Biochemist: The target is the ATP-dependent Clp protease adapter protein ClpS from Candidatus Pelagibacteraceae.

Target sequence: MKKKLDIIEKIKDQKKNKKPTLYKIIILNDDFTTMEFVVKILIMFLNKSKRQAVSLMTKVHNEGSAVCGLYAMDIAITIQKKIHNYSRINLQPLKCIIK

Starting minibinder: SAAAEFRARAAKFKEMKNAFSFVINKLDELERNGFDPDDEEDRDIVASMIDLLTGQIKRDEKKLKRIKGKPGAEELAEAIDLFKELLAEFKSYA

Computed backbone of the complex, before any changes:
């Protein structure tokens, strides 16, 4: 009886510890990055469909920023680095923040 | 085509080239491919362009009030009018 109860509590603890904290990837508007480039970034790095990417780009343009995905911290940092590196190679000042 | 006429008229607005180019390219795609009102993707493109243009006009009108009587105000007013014509064009698809 006690051994089964102990196993159940270990399983509950493992499930509790496996629940990741999610962070927002936010794309910021600027006056130099092209709208086509923002759409491309959303498709390539944030798994958006063409339709979703145009909608989010429009929000970035009209509202100054948009939440473009939720990720665990290590994944969010990796995506942010990839987006920034790709943007700089393409001479685009696009900024992506994590909150 | 309407997209070709808009492109020629938009060419003088270098500072707003990004927004004009994007919107006019989408209009060109709708004209070339045909608009299907039963296709969700075609409807979503039109709705997105209406939203983008509405926001652009709102921001540019706010800027125009700020720079009234200063250099660039007349060019901005002309650009706003062209964005409004593009908005009407996309609304005709809705």

All structures and binding outcomes here are computed; none are measured.

What is the expected binding outcome of F22L, S48F and G55E together?

Structural biologist: Probably greatly diminished binding. The binder's Phe22, on helix 2, nestles against the target's Met35, Glu36, Val39 and Met57, while its Ser48 and Gly55 only graze the surface. The variant has no reliable placement. Leucine may underfill that largely hydrophobic patch, or the enlarged side chains may crowd the interface.

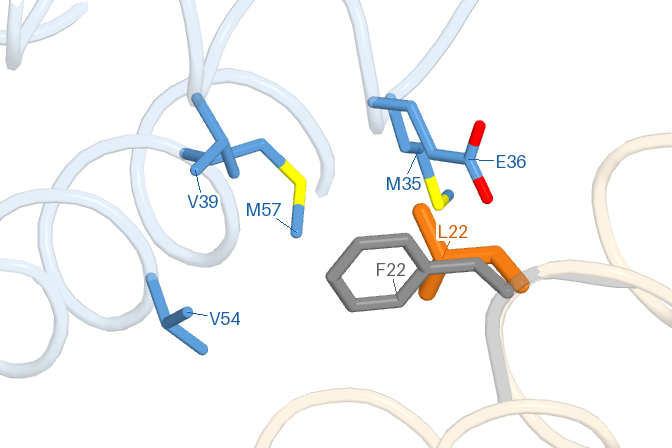
F22L overlaid on the earlier pose, with the old side chain gray, the new one orange, and target Met35, Glu36, Val39, Val54 and Met57 blue. Only one of the repeated predictions is pictured each time, with dashes for its possible hydrogen bonds; the text goes by what most predictions agree on, which may be fewer bonds.

Biochemist: Is R59K with D60Q better, worse or the same as the template, our best design so far?

Structural biologist: Worse, by prediction. The binder's Arg59, on helix 3, lies against and hydrogen-bonds to target His61 and Asn62; its neighbour Asp60 makes no lasting contact. The new binding geometry is uncertain, and neither mutation can be singled out.

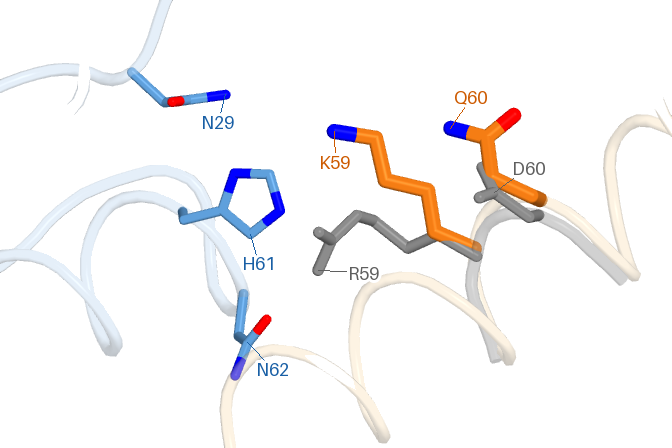
R59K and D60Q near target Asn29, His61 and Asn62.

Biochemist: The A19F, Q56E, R59K variant and the template bind about equally. True or false?

Structural biologist: False; the variant is predicted to bind worse. In the template, Ala19 brushes target Met35, and Gln56 and Arg59 hydrogen-bond to target His61. Altering both histidine partners may hurt, but there is no dependable pose to confirm it.

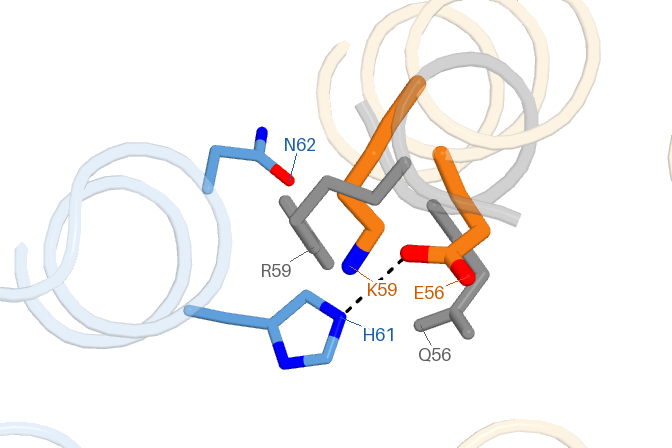
R59K and Q56E beside target His61 and Asn62.

Biochemist: Does the Q56N, R59Y variant bind less or more avidly?

Structural biologist: Far less avidly, as modelled, with no clear pose. The shorter asparagine may not reach target His61, and a rigid tyrosine ring may not reproduce arginine's hydrogen bonds.

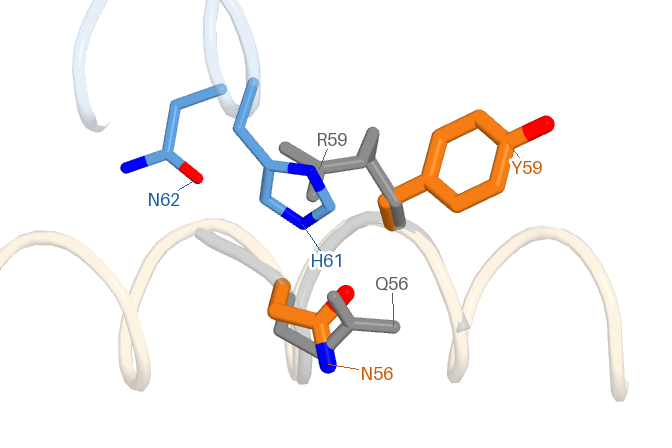
R59Y and Q56N overlaid on the earlier pose, with target His61 and Asn62.

Biochemist: Up, down or flat: binding after E40P?

Structural biologist: Predicted to be about flat, so the template stays. The binder's Glu40, on helix 3, forms a salt bridge with target Arg51 that proline gives up. That bridge seems dispensable, perhaps because the binder's Asp44 also pairs with the arginine.

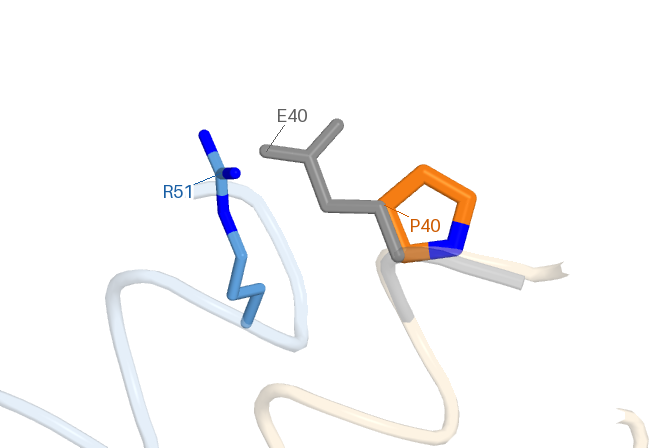
E40P near target Arg51.

Biochemist: How does G55L change affinity?

Structural biologist: It is expected to lower it. The binder's Gly55, on helix 3, skims target Asn62. The variant cannot be placed with confidence, but I infer there is little room for a side chain.

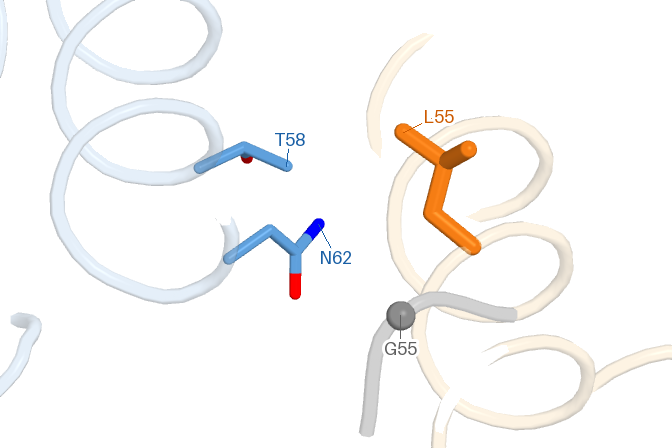
G55L near target Thr58 and Asn62.

Biochemist: What outcome is expected from D51L?

Structural biologist: Probably little change in modelled binding, so it is not kept. Binder position 51 hydrogen-bonds to target Asn62 through its backbone, which leucine does just as aspartate does.

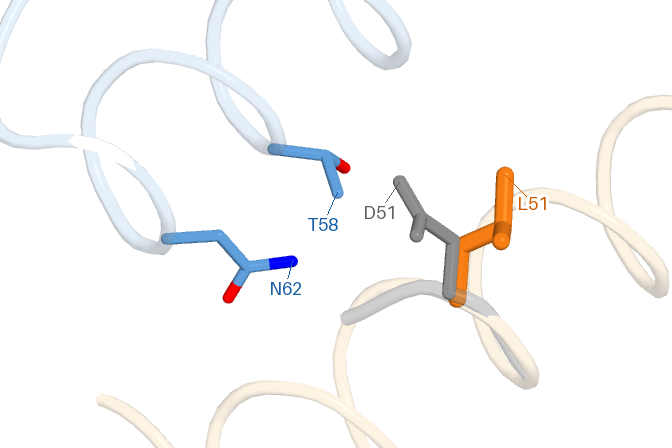
D51L beside target Thr58 and Asn62.

Biochemist: Is G55Y with R59Q better, worse or the same?

Structural biologist: Worse in the prediction, and its pose is unresolved. Tyrosine may crowd the spot near target Asn62, while glutamine lacks arginine's charge and reach toward target His61. Either could be responsible.

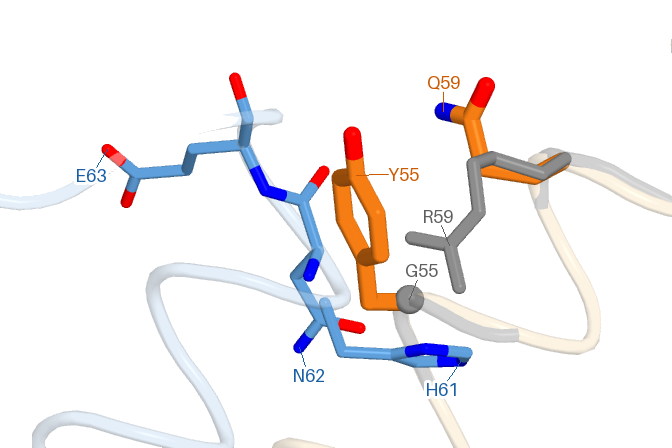
R59Q and G55Y overlaid on the earlier pose, with target His61, Asn62 and Glu63.

Biochemist: N18D, A19P and R59K together leave binding about equal. True or false?

Structural biologist: False; predicted binding is far better, and this becomes the template. In a binder loop, Asn18 hydrogen-bonds to the backbone of target Thr33 and Met35. Asp18 keeps only the Met35 bond but rests against both target Thr34 and Met35. The binder's Pro19 presses on that methionine, which alanine only brushes.

The binder's Lys59 retains just the bond to the target's His61 backbone, and its Asn25 loses a hydrogen bond to target Glu36. Proline may add nonpolar contact and stiffen the start of helix 2, but this round cannot apportion credit.

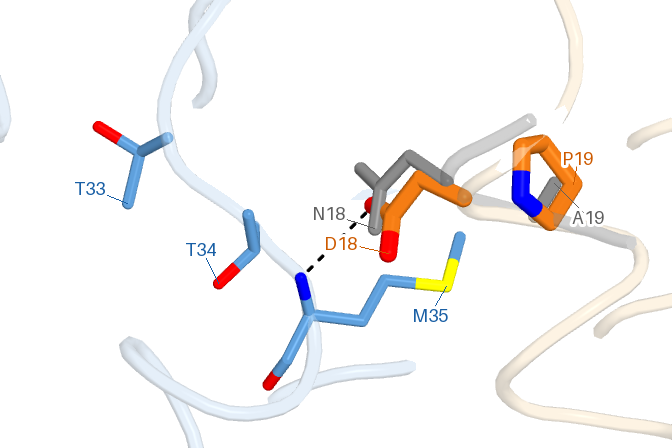
N18D and A19P with target Thr33, Thr34 and Met35.

Biochemist: Does Q56Y bind less or more avidly than this new template?

Structural biologist: Much less avidly, by prediction. The binder's Gln56 hydrogen-bonds to target His61, and tyrosine yields no trustworthy pose. Its ring may be too bulky to take the amide's place.

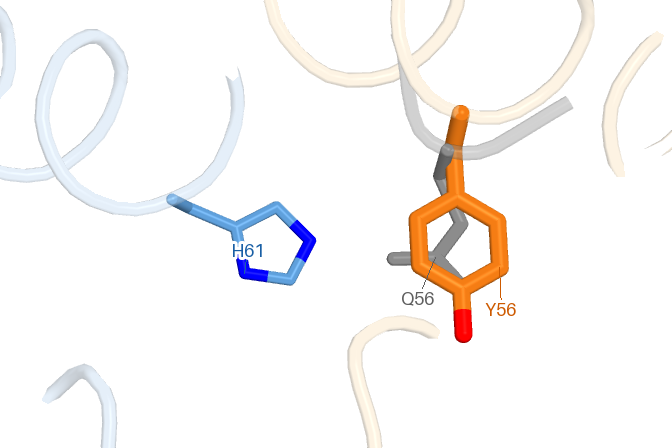
Q56Y beside target His61.

Biochemist: Up, down or flat after K59R?

Structural biologist: Computed binding goes down. Arginine keeps lysine's bond to the target's His61 backbone and adds hydrogen bonding and packing with that residue. The contacts don't explain the decline, but this template favors lysine.

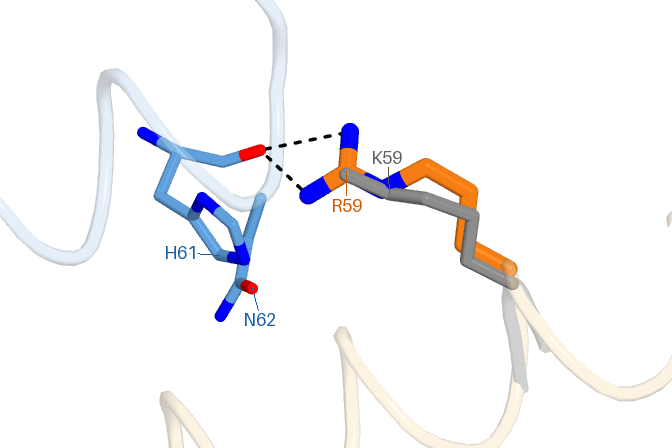
K59R with target His61 and Asn62.

Biochemist: How do D18Y, D51N and K59E change affinity?

Structural biologist: They are predicted to lower it sharply, leaving no settled pose. Tyrosine may disrupt the binder's fit against target Thr34 and Met35, and glutamate cannot donate lysine's hydrogen bond to the target's His61 backbone. D51N seems less suspect, since that position binds through its backbone, though it is not isolated.

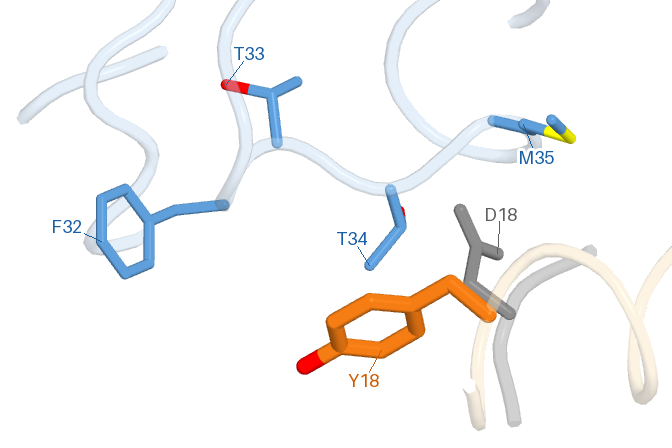
D18Y near target Phe32, Thr33, Thr34 and Met35.

Biochemist: What is the expected outcome of G55N?

Structural biologist: Diminished binding is expected. The new asparagine finds no stable partner, and the binder's Asp51 loses its backbone bond to target Asn62. As with leucine, a side chain here may hinder the helix's close approach.

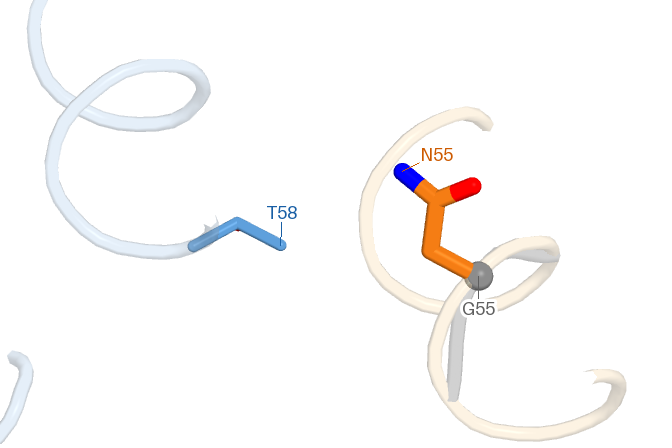
G55N near target Thr58, with the old binder overlaid on the new pose.

Biochemist: Is D44I with L52Q better, worse or the same?

Structural biologist: Far worse, as computed. On helix 3, the binder's Asp44 forms a salt bridge with target Arg51, and its Leu52 sits against target Met35, Thr58 and His61. No convincing pose emerges; removing the charge, making a hydrophobic contact polar, or both could explain it.

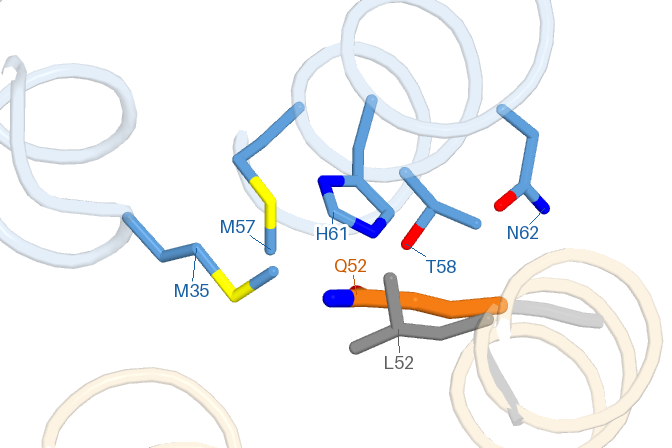
L52Q overlaid on the earlier pose, with target Met35, Met57, Thr58, His61 and Asn62.

Biochemist: The M16N variant and the template bind about equally. True or false?

Structural biologist: False; it is predicted to bind better and becomes the template. Neither residue at this binder loop position makes steady contact with the target, so contacts offer no explanation. Asparagine might suit the loop's shape.

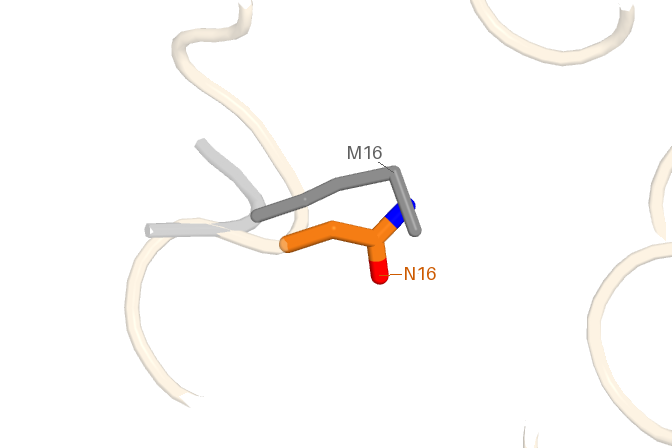
M16N, with no target residue close enough to draw.

Biochemist: Does the K26I, E40P variant bind less or more avidly?

Structural biologist: More avidly in the model, and both mutations carry forward. In this template, neither Lys26 on helix 2 nor Glu40 engages the target consistently. Now Ile26 grazes target Lys50, and Pro40 grazes target Arg51. Removing a positive charge near that lysine may ease repulsion. E40P alone is about neutral, but on a different template, so the credit is uncertain.

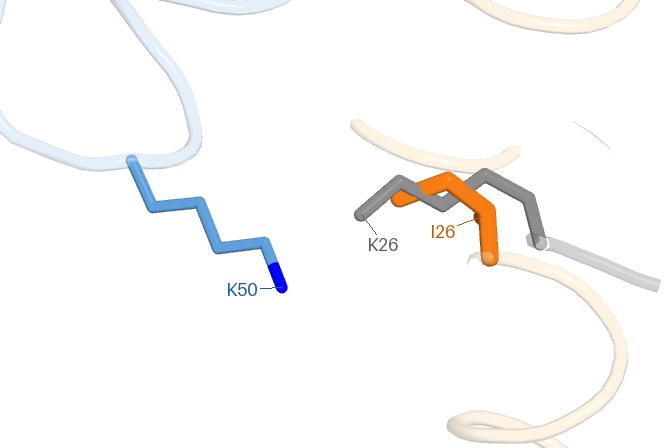
K26I near target Lys50.

Biochemist: Up, down or flat after I45L, S48A and K59L?

Structural biologist: Far down, by prediction. Binder position 45 still leans on target Val54, and position 48 keeps a light touch on target Thr58 while losing those on Val54 and Ser55. The binder's Leu59 loses the hydrogen bond to the target's His61 backbone, a plausible but unproven cause.

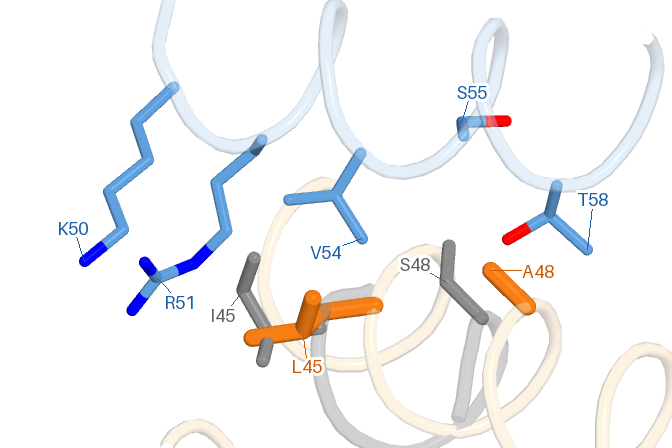
I45L and S48A with target Lys50, Arg51, Val54, Ser55 and Thr58.

Biochemist: Which design is best overall?

Structural biologist: The one carrying M16N, N18D, A19P, K26I, E40P and R59K. It has a confidently modelled interface and is predicted to bind far better than the start.

Its sequence: SAAAEFRARAAKFKENKDPFSFVINILDELERNGFDPDDPEDRDIVASMIDLLTGQIKKDEKKLKRIKGKPGAEELAEAIDLFKELLAEFKSYA

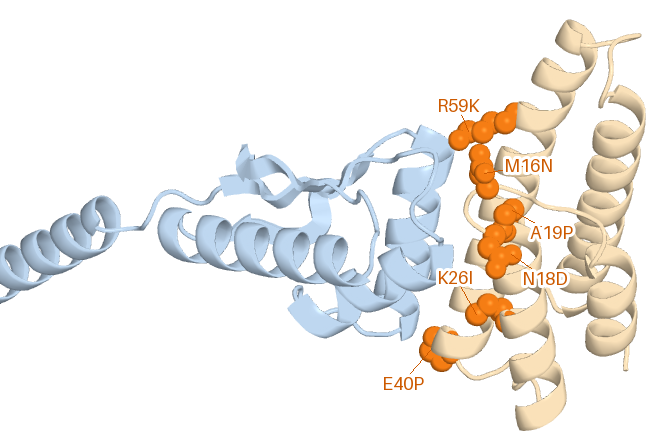
The final complex, with the target pale blue, the binder pale orange and the mutated side chains as orange spheres.

Biochemist: What does this target want from a binder?

Structural biologist: The predictions favor a nonpolar centre, with the binder's Pro19, Phe22 and Leu52 around target Met35 and its Ile45 on target Val54. Polar contacts flank it. The binder's Gln56 and Lys59 hydrogen-bond to target His61, its position 51 backbone bonds to target Asn62, and its Lys17 lies along the target's Asn29 to Thr33 loop. The acidic binder residues Glu29 and Asp44 pair with target Lys50 and Arg51, respectively.

In the binder, the predictions also favor Asn16, the combination of Asp18, Pro19 and Lys59, and Ile26 with Pro40. They argue against enlarging Gly55, putting tyrosine at 56 or replacing Lys59, even with an arginine that makes more contacts. Shrinking Phe22 or making Leu52 polar also looks unfavorable, though that evidence comes only from combined mutations.